# Fitting a nanobody to Asuc_0343

How does a binder cover a surface that mixes oily side chains with acidic ones? The first kind favors burial, while the second needs water or a polar partner. This site on UPF0225 protein Asuc_0343, from Actinobacillus succinogenes, presents both across its helices, strands and loops.

All structures here are computer models, and every effect on binding is predicted by scoring them rather than measured.

Target sequence: MTALCPCQSGLDYADCCEPFHSFKTCPQTAEQLMRSRYCAYVLKNIDYVIQTTVPGQQAQLDKTLLQDWANDTSWTGLQIVRHQPAVSKIHSKVEFNAFFKVNDEKQTHNENSLFVKIDGRWYFVDSTVELPNQKHPCLCGSGKKFKHCCGAYL

Starting nanobody: EVQLVESGGGVVQPGGSLRLSCAASGFAFNSFNMYWYRQAAGIERELIASIFGSGSTKYVDSVKGRFTISRDNSENTMYLQMNSLRAEDTGLYYCAAYRFWPMRLKPLKYWGQGTLVTVSS

Predicted structure:
């Protein structure tokens, strides 16, 4: 049976997110990255979610807790609200609604997420992971102060 | 103000039982996964039991079959029933509440102050 991609693109998984999840190719836009991360959560692929987060933030994660939560979560859909492909030369924002269930009650999570391009690849900037001080170098490796780089868009 | 208040700790003989409670206030209890941690003297705090929004549970091997975690969402309270207690179960027991968000990697975490359990003859 042909399986549609959980990312809600309308394509089969094999032609949509599977190449990203297998690291055969990388997302070309922040929207593609966001969809592929949602798909990874649906498929419980936490390794992909971690690896597509800004590298400097990856070591601060409790993978086991995140995996357990992902295993317990029932996802019911994704809606892209707005994509701002160039809020700066290397920054993009994607606003979305992710739909899921907790204890059979429908929940909606709205977020306007920041993505940054590092060495040609898009990464998610996670504001829930400890951020640099405003005057310190940005977590993206650009050499700019955080407040004048990723921090300006969070 | 967010509060997690543990109670039910005390002194008990080996083989005995205790029931711990964690009363929560100041947040949407139903949206959080709930956890029990314990800390023995000189050791890092250890996760021992988890109960998720779905009601699913998870335990470390050292407490499986002896401890039962539960929650009452109508009373905003989590429980830990501890049976067949052993000397190595002695420690400070902490309630924790974590809220995970789609697409984000770290939960919002709240902690209680702990309740002491002493298992001694």
């Amino acid at each position: 049976m042909t399986a549609l991609c959980p990312c809600q693109s309308g394509l089969d998984y094999a032609d949509c997110c599977e190449p990203f999840h297998s690291f055969k190719t990388c997302p070309q836009t922040a929207e593609q990255l966001m969809r592929s991360r949602y798909c990874a959560y649906v498929l419980k692929n936490i390794d992909y979610v971690i690896q597509t987060t800004v590298p400097g933030q990856q070591a601060q994660l409790d993978k086991t807790l995140l995996q357990d939560w992902a295993n317990d979560t029932s996802w019911t859909g994704l809606q892209i609200v707005r994509h701002q492909p160039a809020v700066s030369k290397i920054h993009s924002k994607v606003e979305f609604n992710a739909f899921f269930k907790v204890n059979d009650e429908k929940q909606t999570h709205n977020e306007n997420s920041l993505f940054v391009k590092i060495d040609g690849r898009w990464y998610f900037v996670d504001s829930t992971v400890e951020l640099p001080n405003q005057k310190h170098p940005c977590l993206c490796g650009s050499g700019k102060k955080f407040k004048h780089c990723c921090g300006a868009y969070l | 103000e967010v509060q997690l208040v543990e109670s039910g700790g005390g002194v008990v003989q080996p083989g005995g039982s205790l029931r711990l409670s964690c009363a929560a206030s100041g947040f949407a209890f139903n949206s959080f996964n709930m956890y029990w941690y314990r800390q023995a003297a000189g050791i890092e705090r250890e996760l021992i039991a988890s109960i998720f929004g779905s009601g699913s549970t998870k335990y470390v091997d050292s407490v499986k079959g002896r401890f039962t975690i539960s929650r009452d969402n109508s009373e905003n309270t989590m429980y830990l029933q501890m049976n067949s207690l052993r000397a190595e179960d002695t420690g400070l027991y902490y309630c924790a509440a974590y809220r995970f968000w789609p697409m984000r990697l770290k939960p919002l975490k709240y902690w209680g102050q702990g309740t002491l359990v002493t298992v001694s003859s």

Numbering is sequential along each chain, with no antibody scheme applied. Each variant makes one or more swaps in the best design so far, called the reference.

## 1. What do F52L and G53V do in CDR2?

Binder F52 rests against target D68 and D72, while G53 only grazes the surface. The variant ranks slightly higher and becomes the reference. L52 keeps the D72 contact, and V53 meets target V102 and hydrogen-bonds through its backbone to target N103. This added foothold may outweigh the contacts lost.

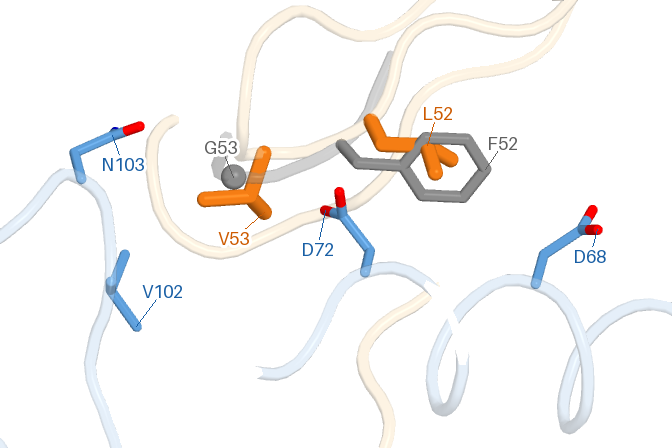
F52L and G53V, with old side chains in gray, new ones in orange, and target D68, D72, V102 and N103 in blue. The close-ups each come from a single predicted structure, whose polar contacts are dashed; only those that persist from model to model count as bonds in the text.

## 2. How do N33F and W101D fare together?

Binder N33, in CDR1, and W101, in CDR3, both brush target W69, and N33 also skims D72. The pair is predicted to diminish binding sharply. No reliable binding position emerges, so contacts cannot explain why.

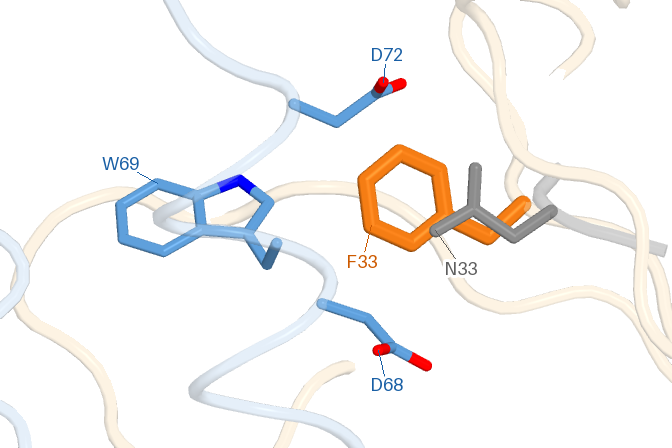
N33F beside target D68, W69 and D72.

## 3. What follows from F100I, L105I and K106Y?

In CDR3, F100 lies on target L65, L66 and W69, L105 on target T53 and L61, and K106 on target T128 and V129. This variant ranks far lower. I105 and Y106 both gain partners, but I100 loses L65. A smaller side chain may cover that helix poorly, though the swaps' effects cannot be separated here.

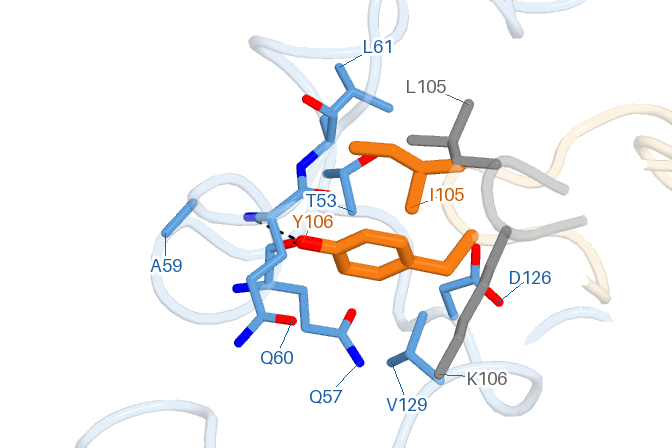
L105I and K106Y among target T53, Q57, Q60, L61, D126 and V129.

## 4. Where do N33F, V53P and K106R lead?

Binder N33 has only glancing contacts, V53 engages target V102 and N103, and K106 leans on target T128 and V129. The trio is predicted to bind worse. F33 settles against target W69 and D72, and R106 bonds to target Q60. However, the backbone bond to N103 disappears, plausibly because proline has no amide hydrogen to donate.

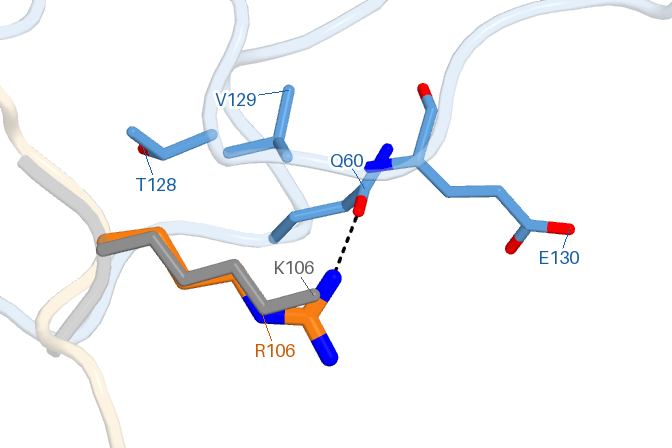
K106R with target Q60, T128, V129 and E130.

## 5. What if two lysines change, through K58Y and K106T?

Binder K58 forms a salt bridge with target D68, and K106 sits on target T128 and V129. The swaps are predicted to destabilize the complex greatly, and its arrangement becomes uncertain. Tyrosine cannot replace the charge pairing, which may contribute, but neither swap is tested alone.

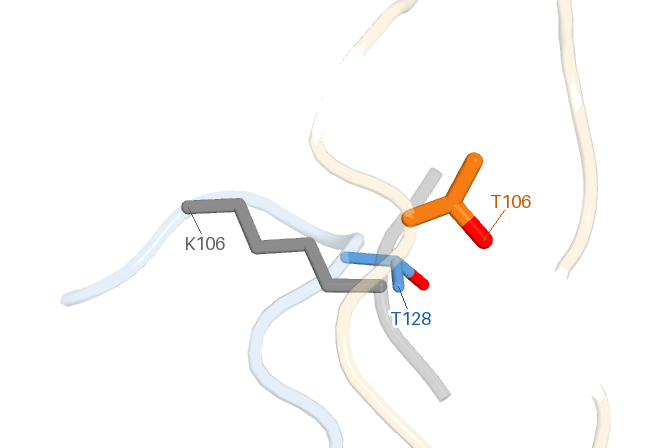
K106T near target T128, with the old binder overlaid on the new pose.

## 6. How does the complex respond to L52F and R104Y?

Binder L52 touches target D72, while R104 makes salt bridges with target E111 and D126. The variant is far inferior by the score and has no dependable bound model. The starting design accommodates F52, so suspicion falls on removing a positive charge from an acidic patch, although that remains an inference.

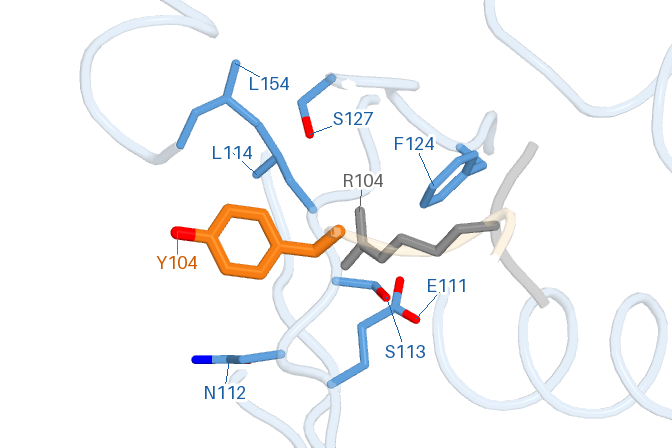
R104Y near target E111, F124 and S127, with the old binder overlaid on the new pose.

## 7. What happens with F100I and W101G?

Binder F100 covers target L65, L66 and W69, and W101 lightly touches W69. The result is predicted to bind far worse, with no trustworthy placement. Removing neighboring aromatic rings could both reduce hydrophobic cover and loosen CDR3.

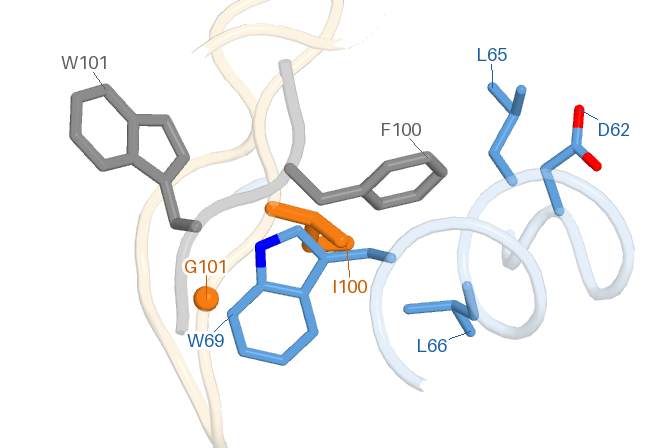
F100I and W101G by target D62, L65, L66 and W69.

## 8. What does W101D do alone?

Binder W101 has just that faint contact with target W69. Its replacement ranks far lower and leaves the docking unresolved. This swap could therefore account for variant 2, but so slight a contact does not explain so large an effect.

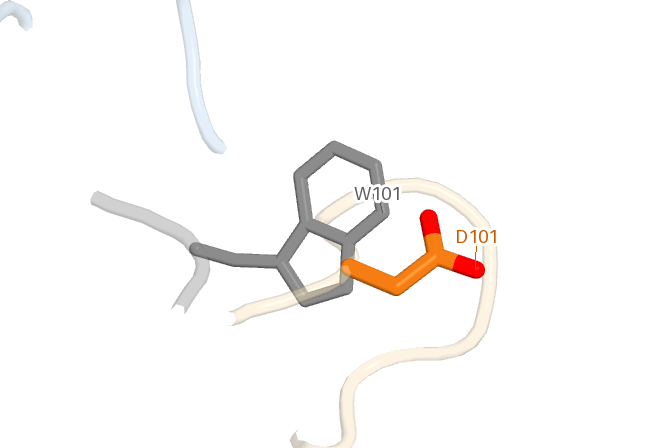
W101D, with the old binder overlaid on the new pose and no target residue near enough to draw.

## 9. What comes of V53K, M103K and K106L?

Binder M103 nestles among target Y38, Y41, W75 and F96. V53 meets target V102 and N103, and K106 meets target T128 and V129. Predicted binding is about the same, so the reference stays.

The nanobody shifts, K103 finds no stable partner, and L106 hardly reaches T128. Meanwhile, K53 forms a salt bridge with target D72. New contacts in the shifted position may offset the loss of the methionine's packing.

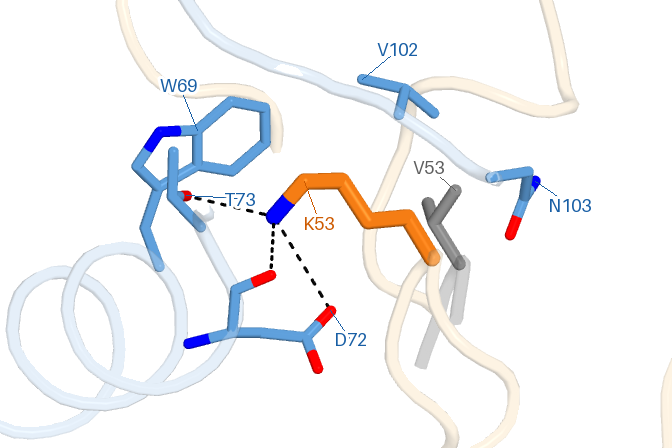
V53K with target W69, D72, T73, V102 and N103.

## 10. What about K106Y by itself?

Binder K106 lies along target T128 and V129. Tyrosine here is predicted to diminish binding severely, and no convincing complex forms in the model. Its rigid ring may be hard to fit beside this target loop. The same swap could also have contributed to variant 3's drop.

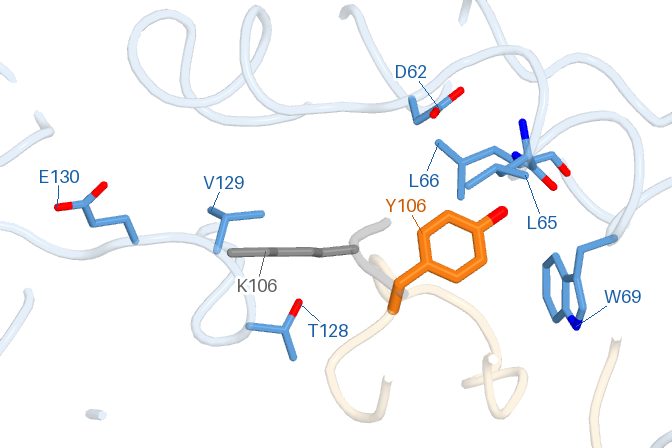
K106Y with target L65, L66, W69, T128 and V129.

## 11. How do N33F, P102G and K106N combine?

Binder N33 skims target W69 and D72, P102 presses on target W69, W75, F100 and H109, and K106 contacts target T128 and V129. The combination is predicted to boost binding greatly and becomes the reference.

F33 now spans target D68, W69 and D72. G102 makes a backbone hydrogen bond to W69, N106 bonds to the backbone of T128, and binder W101 reaches target F100 and Q107. Glycine may let the loop reseat while phenylalanine covers the helix, but no single swap can claim the gain.

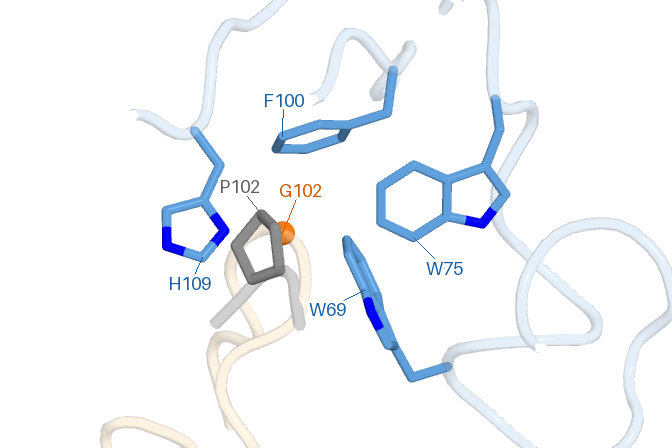
P102G beside target W69, W75, F100 and H109.

## 12. What changes with V53S, R104Q and L105Y?

Binder V53 bonds through its backbone to target D72, and R104 now rests on target H109 and T128. L105 fits among target T53, L61, L66, F124 and D126. This variant ranks far lower.

S53 and Q104 both make hydrogen bonds, but Y105 loses T53 and F124, and binder W101 loses its new partners. Tyrosine may be too bulky for the leucine's niche, and the missing charge near target E111 could also matter.

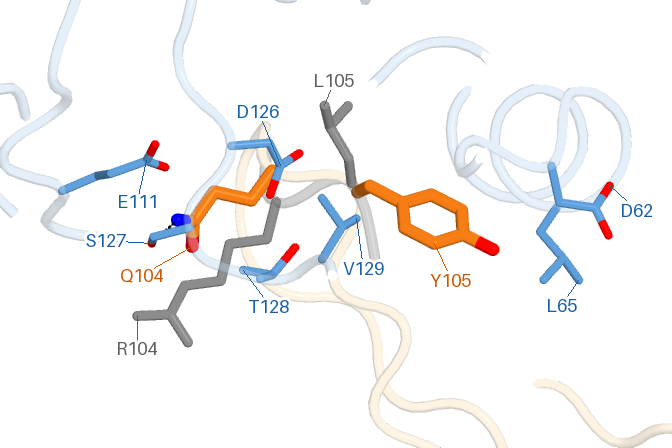
L105Y and R104Q with target D62, L65, E111, D126, S127 and T128.

## 13. Does K109A make a difference?

Binder K109, in CDR3, has no lasting contact with the target. The swap is predicted to stabilize the complex and is carried forward. A109 has no steady partner either, so contacts do not explain the gain. An indirect effect on loop shape or charge is possible.

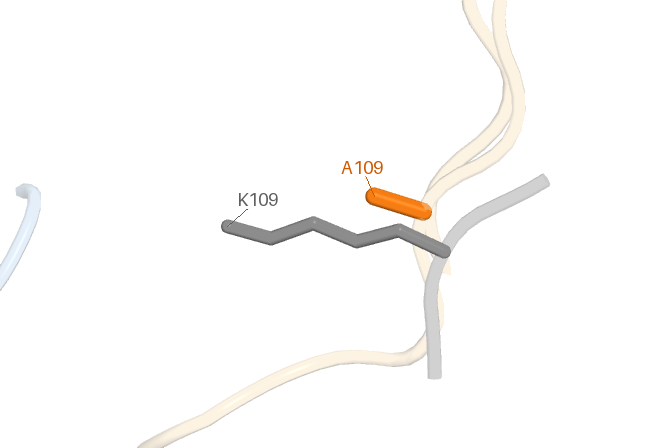
K109A, with no target residue near enough to draw.

## 14. How does W101D fare in this reference?

Binder W101 now lies against target F100, Q107 and H109. The variant is about level by the score and is not kept. D101 only brushes the target, while binder V53 picks up target V102 and N103, perhaps compensating. The contrast with variant 8 suggests that tolerance here depends on the rest of the binder.

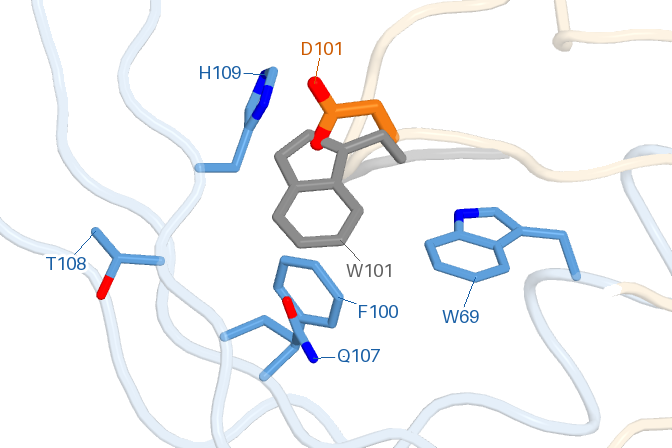
W101D near target W69, F100, Q107 and H109.

## 15. What is the effect of N30M, V53Y and Y98I?

Binder N30 and V53 make backbone bonds to target N103 and D72, respectively, and Y98 touches target L65. The ranking is essentially unchanged, and the reference stays. M30 keeps the backbone bond, Y53 still engages D72, and I98 still meets L65. Each replacement seems able to do its predecessor's job.

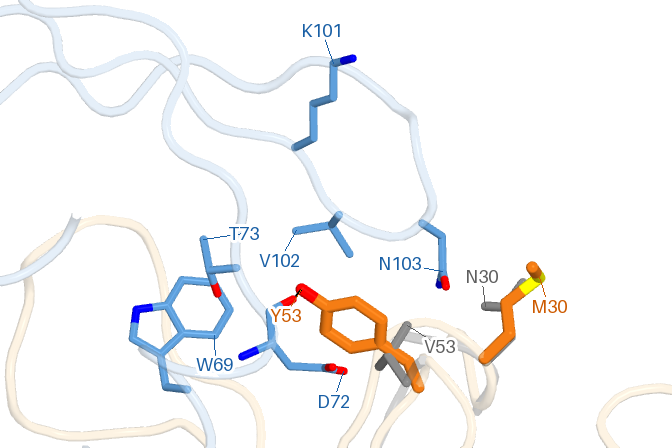
V53Y and N30M with target W69, D72, V102 and N103.

## 16. What does W101R bring?

Binder W101 again starts against target F100, Q107 and H109. Arginine is predicted to bind about as well and is not adopted. R101 merely grazes H109, while binder V53 again gains target V102 and N103. With either charge tolerated, the ring's contacts appear dispensable in this background.

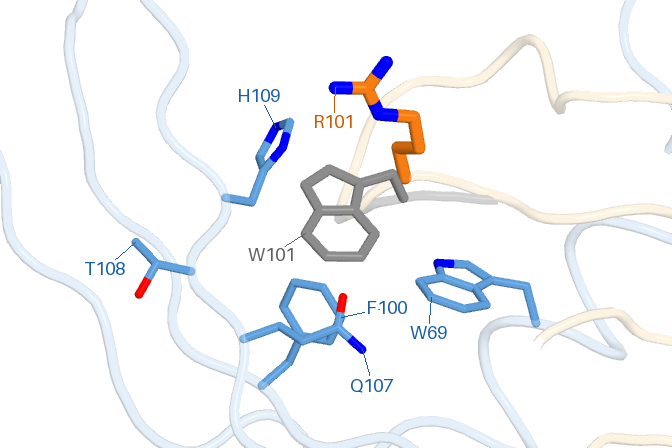
W101R near target W69, F100, Q107 and H109.

## What this target wants from a binder

The best design is variant 13, which carries N33F, F52L, G53V, P102G, K106N and K109A. It ranks far higher than the start, and its interface is modelled with confidence.

Final sequence: EVQLVESGGGVVQPGGSLRLSCAASGFAFNSFFMYWYRQAAGIERELIASILVSGSTKYVDSVKGRFTISRDNSENTMYLQMNSLRAEDTGLYYCAAYRFWGMRLNPLAYWGQGTLVTVSS

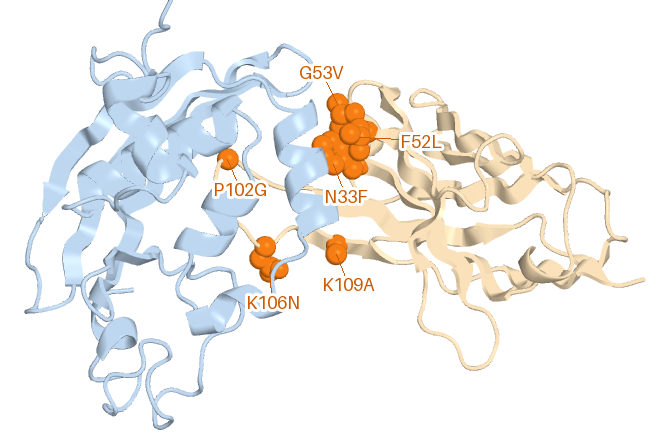
The final complex, with the target in pale blue, the binder in pale orange and side chains that differ from the start as orange spheres.

The predictions favor a hydrophobic center. Binder F33 and F100 cover the helix around target W69, M103 sits among the target's aromatic rings, and L105 fills the niche by target L61 and F124. Polar partners surround them: binder K58 pairs with target D68, R104 with target E111, and S54 hydrogen-bonds to target D72.

They also favor flexible G102 and compact, polar N106 in combination with F33, plus alanine at binder position 109. Positions 30, 53 and 98 appear more permissive, as does 101 in the final background.

The predictions argue against tyrosine at binder position 106, and against aspartate at 101 in the earlier, proline-containing loop. Less certainly, because these swaps come only in groups, they disfavor removing the positive charges at 58 or 104, shrinking binder F100, enlarging L105 or placing proline at 53.